An antibody Fv against a WYL domain-containing protein

The binder covers a patch of loops, helix and strand on a WYL domain-containing protein from Planctomycetaceae, where hydrophobic side chains lie beside charged residues and accessible backbone. All structures and changes in binding described here are computed, and none has been checked by experiment.

Target: MRQSSRTVSVKIRFESQAAQTVSQIIWDKSQEIRKLKGGAIEFRARVGDLEQMTDWLLSFGNQAEVISPPSLRKLIKTRISEMSQIYSKKSSRN

Starting Fv: VH: QVQLQESGPGLVKPSQTLSLTCTVSGGSSSSFGYTDSWIRQPPGKGLEWIGVIYPFGTTDYSPSLKSRVSISWDTSKNQFSLKLSSVTPADTAVYYCARIRTDIDDSGDQYWGQGTMVTVSS VL: QSALTQPPSVSGTPGQSVTISCAGANNDIGDDYYVSWYQQLPGTAPKLMIYKDSNRPSGIPDRFSGSKSGNTASLTISGLQAEDEADYYCASGDKKLSAVFGTGTKLTVL

Predicted starting complex, target first:
Amino acid sequence: MRQSSRTVSVKIRFESQAAQTVSQIIWDKSQEIRKLKGGAIEFRARVGDLEQMTDWLLSFGNQAEVISPPSLRKLIKTRISEMSQIYSKKSSRN
Amino acid sequence: QVQLQESGPGLVKPSQTLSLTCTVSGGSSSSFGYTDSWIRQPPGKGLEWIGVIYPFGTTDYSPSLKSRVSISWDTSKNQFSLKLSSVTPADTAVYYCARIRTDIDDSGDQYWGQGTMVTVSS
Amino acid sequence: QSALTQPPSVSGTPGQSVTISCAGANNDIGDDYYVSWYQQLPGTAPKLMIYKDSNRPSGIPDRFSGSKSGNTASLTISGLQAEDEADYYCASGDKKLSAVFGTGTKLTVL
């Protein structure tokens, strides 16, 4: 598979705890960070590897939400569904 | 302790593609918080930056090499690679890989391979 | 791509101080850029000596110091020792580019 210049624009909301960590690192040269209320941030960048970004986002748990693109939201939803199946007994007892 | 090791052929014929791999060991399997770079040094000459790959797969290349170079990451092998197409004898150099910390309050951590000599000759 | 300009060589005697300059074109070393300095011994990979203009990585002696003023950066080596004989390179982020190296300076310890 060619590692081309193709990129995808992403927009991620990070809550205050995750925002502190994310803001201290240069993840991509295109990144832009906008401060939100309560210490949250909006992170925007153009990225080339949505699978690796999915792994990164999942590491923040409920402190990260993909706003766009829909394809990245779907990758997250799929990963969460797969994780939920592992813990299905806990989920079914609520 | 992170270690980097370049590997690939030491001799490449003109017009072919030079292909090198850098294996990262002794650290996290994740590249988060780092960039990974290739640098070269022709014999008896100075250092020349080739390009960099960022954690999420975007790249940036030296303008003089941009049309001929690609850098890619293989997370399953904890490796990143350099491909330089249409080589000429002017591409003869020691090639280094490096992993560089990208946080704003970093400690200056950088890790370099030992370098591998690549000769472009008939 | 423009390399940063360094003198081809400098020399000094043990115990003295030497300064190696690094000049950018068109504000390539201005306030929005960081300069690093590398030492390269014969047959080895470059070793980071200074980052973010004036910071020393752990293990680098304080006789190595970096500074930046205007579009010029300097590496000063005080208390010169024979082991300091090496090639020295500056490096800088050229505006939106990732890196550019200086032309290199050979330091001879007499």

Binder residues carry H: or L: for the heavy or light chain, and target residues have no prefix; numbering is sequential along each chain. Initially, CDR-H1 meets Trp27, Gln52 and Trp56, CDR-H2 reaches from those residues to Asp28, Lys29 and Val47, and CDR-H3 pairs with the backbone of Gln24 and Ile26. Each step modifies the parent, the best design so far.

1. In this binder, H:P55S + H:F56I is predicted to reduce binding greatly. In the parent, CDR-H2 sets H:Pro55 against Trp27 and H:Phe56 among Trp27, Val47, Gln52, Met53 and Trp56. The variant has no reliable placement. Losing proline's rigidity or phenylalanine's broad surface could be responsible.

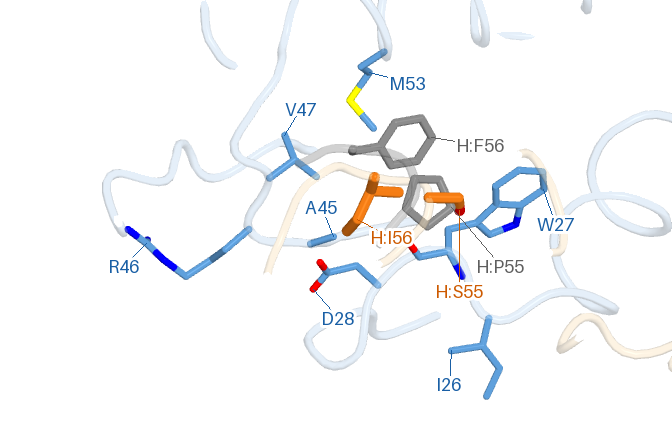
H:P55S + H:F56I overlaid on the parent's pose near Trp27, Val47 and Met53, with old side chains gray, new ones orange and target residues blue. Only one of the repeated predictions is pictured each time, with dashes for its possible hydrogen bonds; some don't hold up in repeat predictions, and the text doesn't count them.

2. Carrying H:Y54F + H:D60Y + H:D103L, the binder is expected to attach more firmly. H:Phe54 adds Trp27 to its contacts with Asp28 and Lys29. H:Tyr60 gives up a salt bridge to Lys29 but lies against it and Arg2, hydrogen bonding to Asp28. In CDR-H3, H:Leu103 rests on Ile25, which aspartate only grazed. Added nonpolar contact plausibly helps, though the contributions cannot be separated. This variant becomes the parent.

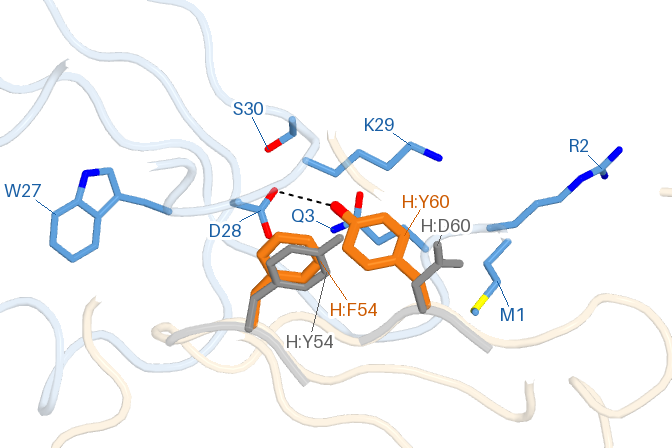
H:Y54F and H:D60Y beside Arg2, Trp27, Asp28 and Lys29.

3. With H:F54L + H:Y61L in place, the target is predicted to be engaged less well than by the parent. H:Leu54 retains Asp28 but loses Trp27 and Lys29. H:Leu61 gains a backbone hydrogen bond to Arg2 and contact with Ser4, which apparently cannot make up for the missing ring at 54.

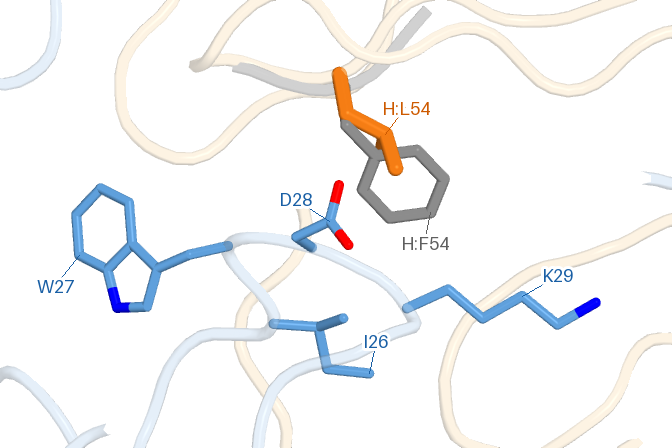
H:F54L beside Trp27, Asp28 and Lys29.

4. Once H:T58Y + H:Y61I + L:K96D is made, the modelled grip is far looser, with no dependable pose. In the parent, H:Thr58 hydrogen bonds to Asp28 and touches Val47, while L:Lys96 of CDR-L3 bonds to the backbone of Lys29 and Gln31. Tyrosine may be too bulky for the first site, and aspartate cannot donate the bonds at the second. Neither effect is isolated.

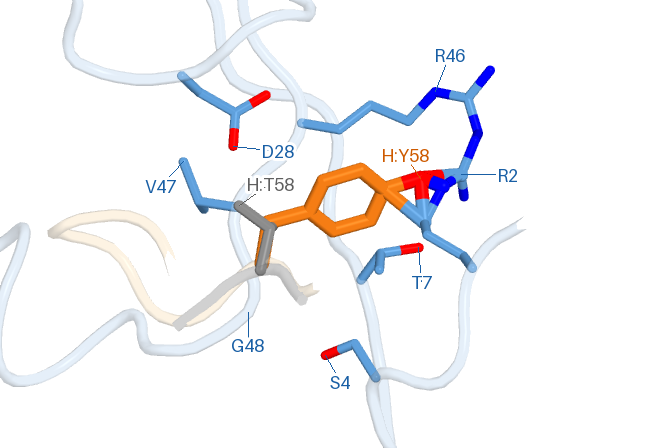
H:T58Y near Asp28, Arg46 and Val47.

5. If H:F56L + H:I104L is introduced, the parent is roughly matched in predicted binding. H:Leu56 keeps Trp27, Val47, Met53 and Trp56, reaches Phe43, and exchanges backbone bonds with Gly48 and Asp49 for one with Trp27. H:Leu104 preserves the backbone bond to Gln24 but loses Ile25. Leucine seems an adequate filler in this pairing, and the parent is retained.

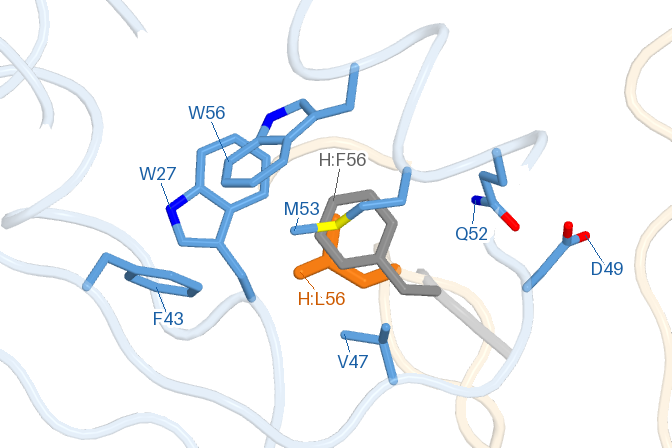
H:F56L among Trp27, Phe43, Val47, Met53 and Trp56.

6. On its own, H:F56V sharply reduces computed binding and leaves the pose uncertain. Valine is hydrophobic, but short and branched next to the backbone. It probably cannot reach into the pocket between Trp27 and Met53 as phenylalanine and leucine do.

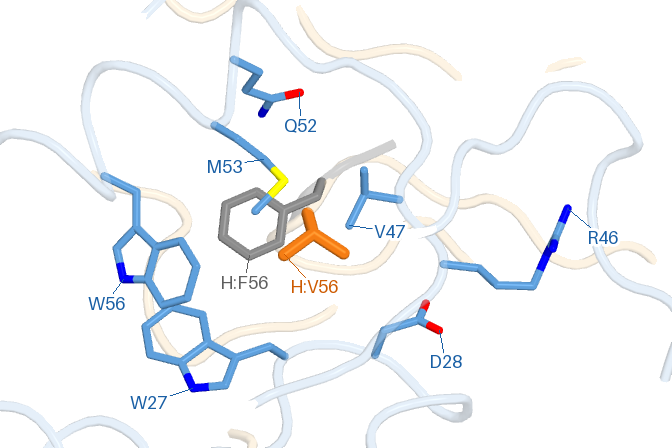
H:F56V near Trp27, Val47, Met53 and Trp56.

7. Carrying H:Y60R, the binder is predicted to attach less firmly. Arginine still touches Lys29, but brings a positive charge close to it and loses tyrosine's contact with Arg2 and bond to Asp28. Repulsion may compound the loss of those interactions.

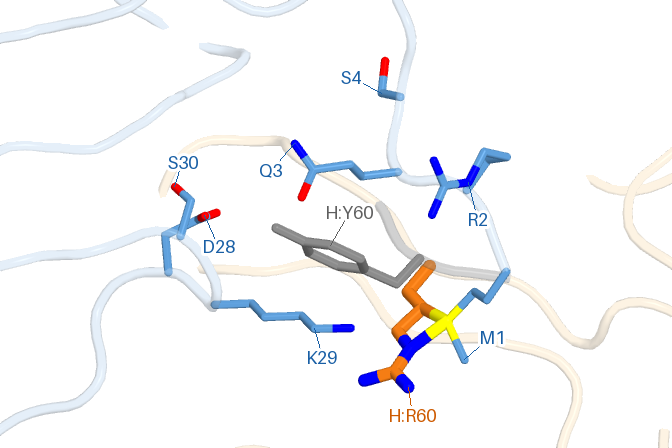
H:Y60R beside Arg2, Asp28 and Lys29.

8. With H:F32Y + H:F54S + H:F56L in place, modelled engagement is far poorer. H:Tyr32 in CDR-H1 loses Gln52. H:Ser54 hydrogen bonds to Asp28 but leaves Trp27 and Lys29, and H:Leu56 lacks both Met53 and the backbone bonds. Since leucine was tolerated in step 5, suspicion falls on its companions or on the combination.

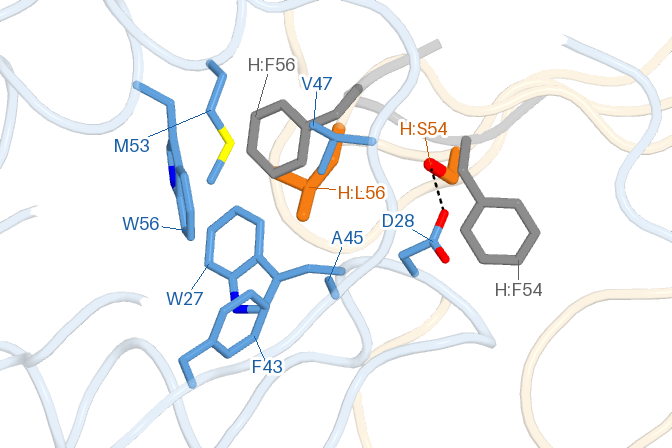
H:F54S and H:F56L near Trp27, Asp28, Phe43 and Trp56.

9. Once H:F56Y + L:S98M is made, the binder is expected to grip much more loosely, and no trustworthy pose emerges. L:Ser98 has no stable contact to lose. The likelier cause is the tyrosine hydroxyl in a largely nonpolar pocket, although methionine cannot be cleared.

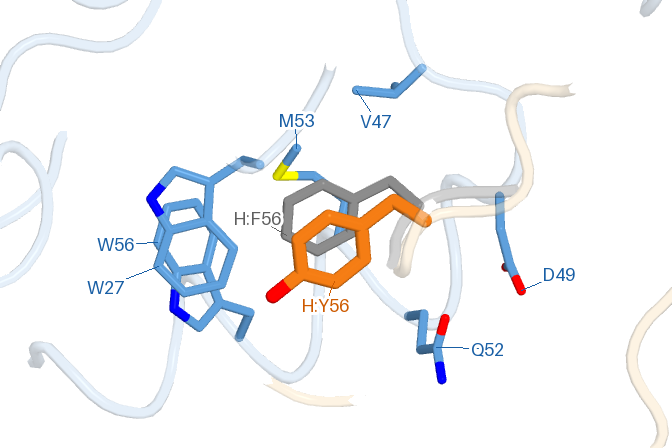
H:F56Y near Trp27, Val47, Met53 and Trp56.

10. If H:G57T + H:Y60N + H:Y61R goes ahead, the parent remains the better predicted binder. The pose shifts, and H:Thr57 gains a bond to the Asp49 backbone. However, H:Asn60 only brushes Lys29, H:Arg61 finds no lasting partner, and the salt bridge from L:Asp94 to Lys29 disappears. A weaker hold around Lys29 may account for the decline.

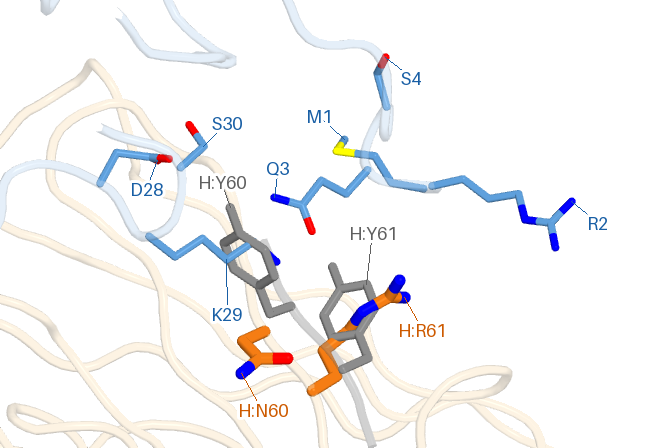
H:Y60N and H:Y61R near Arg2, Ser4, Asp28 and Lys29.

11. In this binder, H:F54L + H:G57P + H:Y61D lowers predicted binding. H:Pro57 settles against Gly48 and Asp49, and H:Asp61 hydrogen bonds to Ser4 and the Arg2 backbone. As in step 3, H:Leu54 loses Trp27 and Lys29, again suggesting that new contacts elsewhere do not replace its ring.

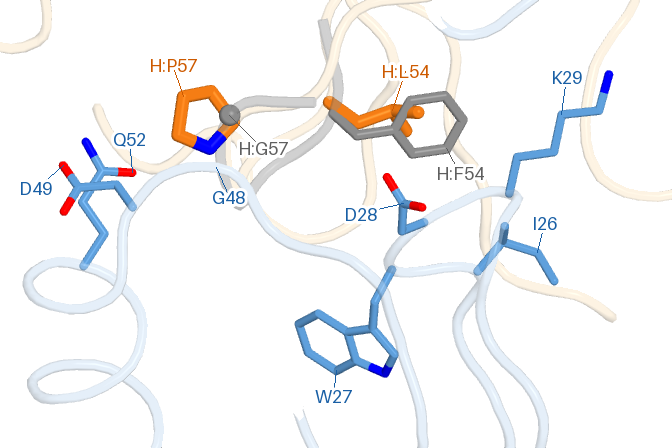
H:F54L and H:G57P near Trp27, Lys29, Gly48 and Asp49.

12. Carrying H:Y60Q, the binder attaches less firmly in the model. Glutamine hydrogen bonds to Lys29 but gives up Arg2 and Asp28. Because this neutral residue also falls short, charge alone is unlikely to explain step 7; tyrosine's ring and hydroxyl appear to suit the site.

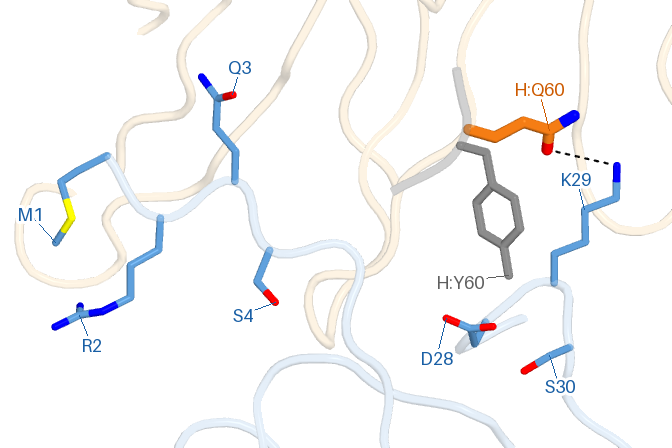
H:Y60Q beside Arg2, Asp28 and Lys29.

13. With H:Y61N in place, the target is predicted to be engaged better than by the parent. Where tyrosine skimmed the target's N-terminus, asparagine bonds to the Arg2 backbone and Ser4. H:Thr59 also bonds to Ser4, and L:Leu97 and L:Ala99 meet Met1. Leucine and aspartate made similar bonds, but alongside H:F54L, which may have masked a benefit. This variant becomes the parent.

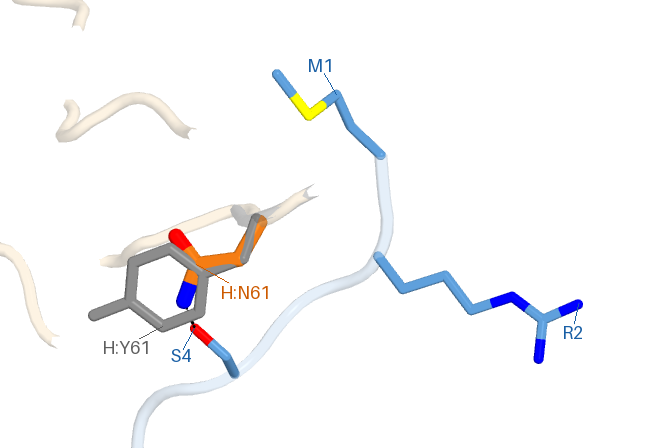
H:Y61N beside Met1, Arg2 and Ser4.

14. Once H:F56D + H:T102I + L:K96R is made, the computed grip is far weaker and the binder's position is unresolved. The parent's contacts from H:Thr102 to Ile26 and from L:Lys96 to Lys29 and Gln31 may suffer. Still, placing a carboxylate in the hydrophobic pocket at 56 is the most plausible cause.

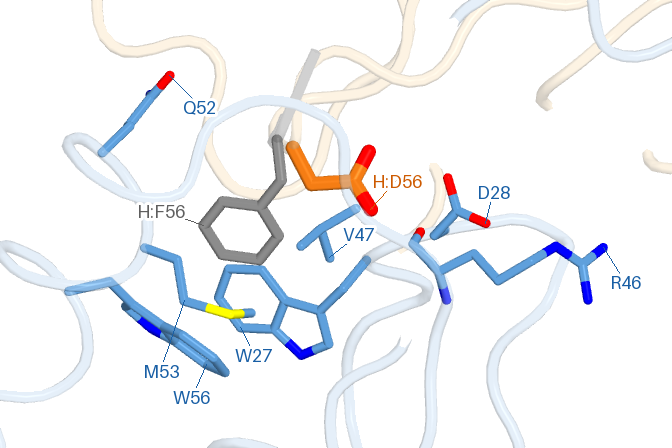
H:F56D overlaid on the parent's pose near Trp27, Val47, Met53 and Trp56.

15. If H:N61Y + H:T102L is introduced, the parent is outperformed in predicted binding. Restoring H:Tyr61 removes that residue's bonds to Arg2 and Ser4. H:Leu102 keeps the backbone pairing with Ile26 and replaces threonine's side-chain bond with nonpolar contact, while H:Arg101 gains Ile25 and H:Phe32 gains Asp55. As the variant differs from the step 2 design only by H:T102L, leucine is the probable source of the gain. Both substitutions are carried forward.

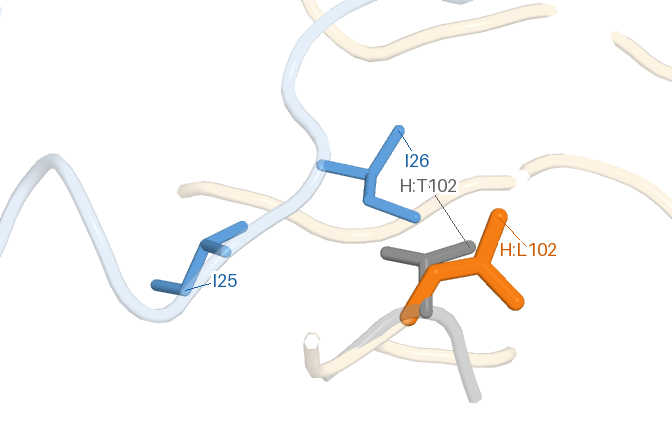
H:T102L beside Ile25 and Ile26.

16. In this binder, H:G33L is predicted to reduce binding severely. Leucine in CDR-H1 contacts Trp27, which glycine scarcely reached, but H:Pro55 loses Trp27, H:Arg101 loses Ile25, and H:Leu102 loses its backbone bond to Ile26. The added bulk seems to displace neighboring loops, and the parent stays.

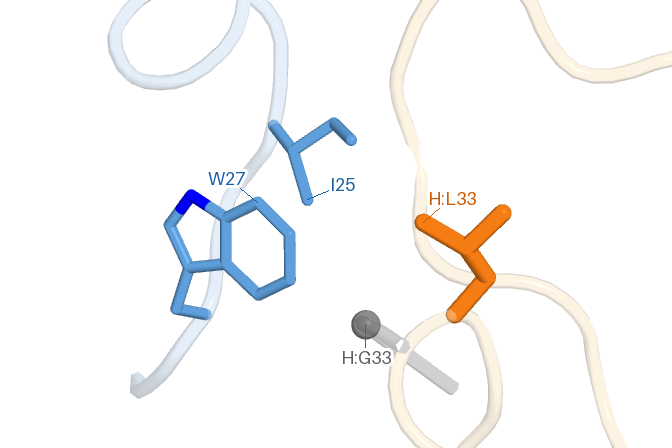
H:G33L beside Ile25 and Trp27.

The best design is that of step 15, which carries H:Y54F + H:D60Y + H:T102L + H:D103L. Its modelled interface is confident, and its predicted binding is far better than that of the starting Fv.

Final Fv: VH: QVQLQESGPGLVKPSQTLSLTCTVSGGSSSSFGYTDSWIRQPPGKGLEWIGVIFPFGTTYYSPSLKSRVSISWDTSKNQFSLKLSSVTPADTAVYYCARIRLLIDDSGDQYWGQGTMVTVSS VL: QSALTQPPSVSGTPGQSVTISCAGANNDIGDDYYVSWYQQLPGTAPKLMIYKDSNRPSGIPDRFSGSKSGNTASLTISGLQAEDEADYYCASGDKKLSAVFGTGTKLTVL

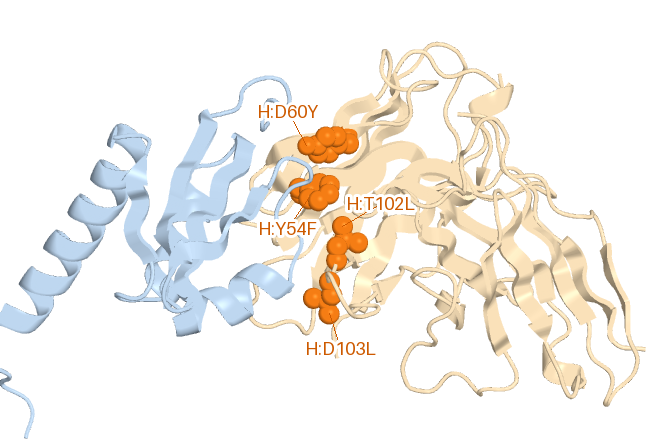
The final complex, with the target pale blue, the binder pale orange and side chains that differ from the start as orange spheres.

The predictions favor a hydrophobic center around Trp27, with H:Phe32 and H:Phe54 alongside it and H:Phe56 in the pocket it forms with Val47, Met53 and Trp56. Leucine can serve at 56 in one setting, but every variant with a beta-branched, hydroxyl-bearing or charged residue there fares much worse. Around Asp28 and Lys29, they favor H:Tyr60 over arginine or an amide, with H:Thr58, L:Asp94 and L:Lys96 retained as polar partners. Along Gln24 to Ile26, they favor aliphatic side chains at H:102 to H:104 with the backbone pairing intact. Asparagine at H:61 offers a predicted gain that the best design does without. The changes to avoid are bulk at H:Gly33 and the loss of the rings at H:54 and H:60, even when the replacement offers a new contact.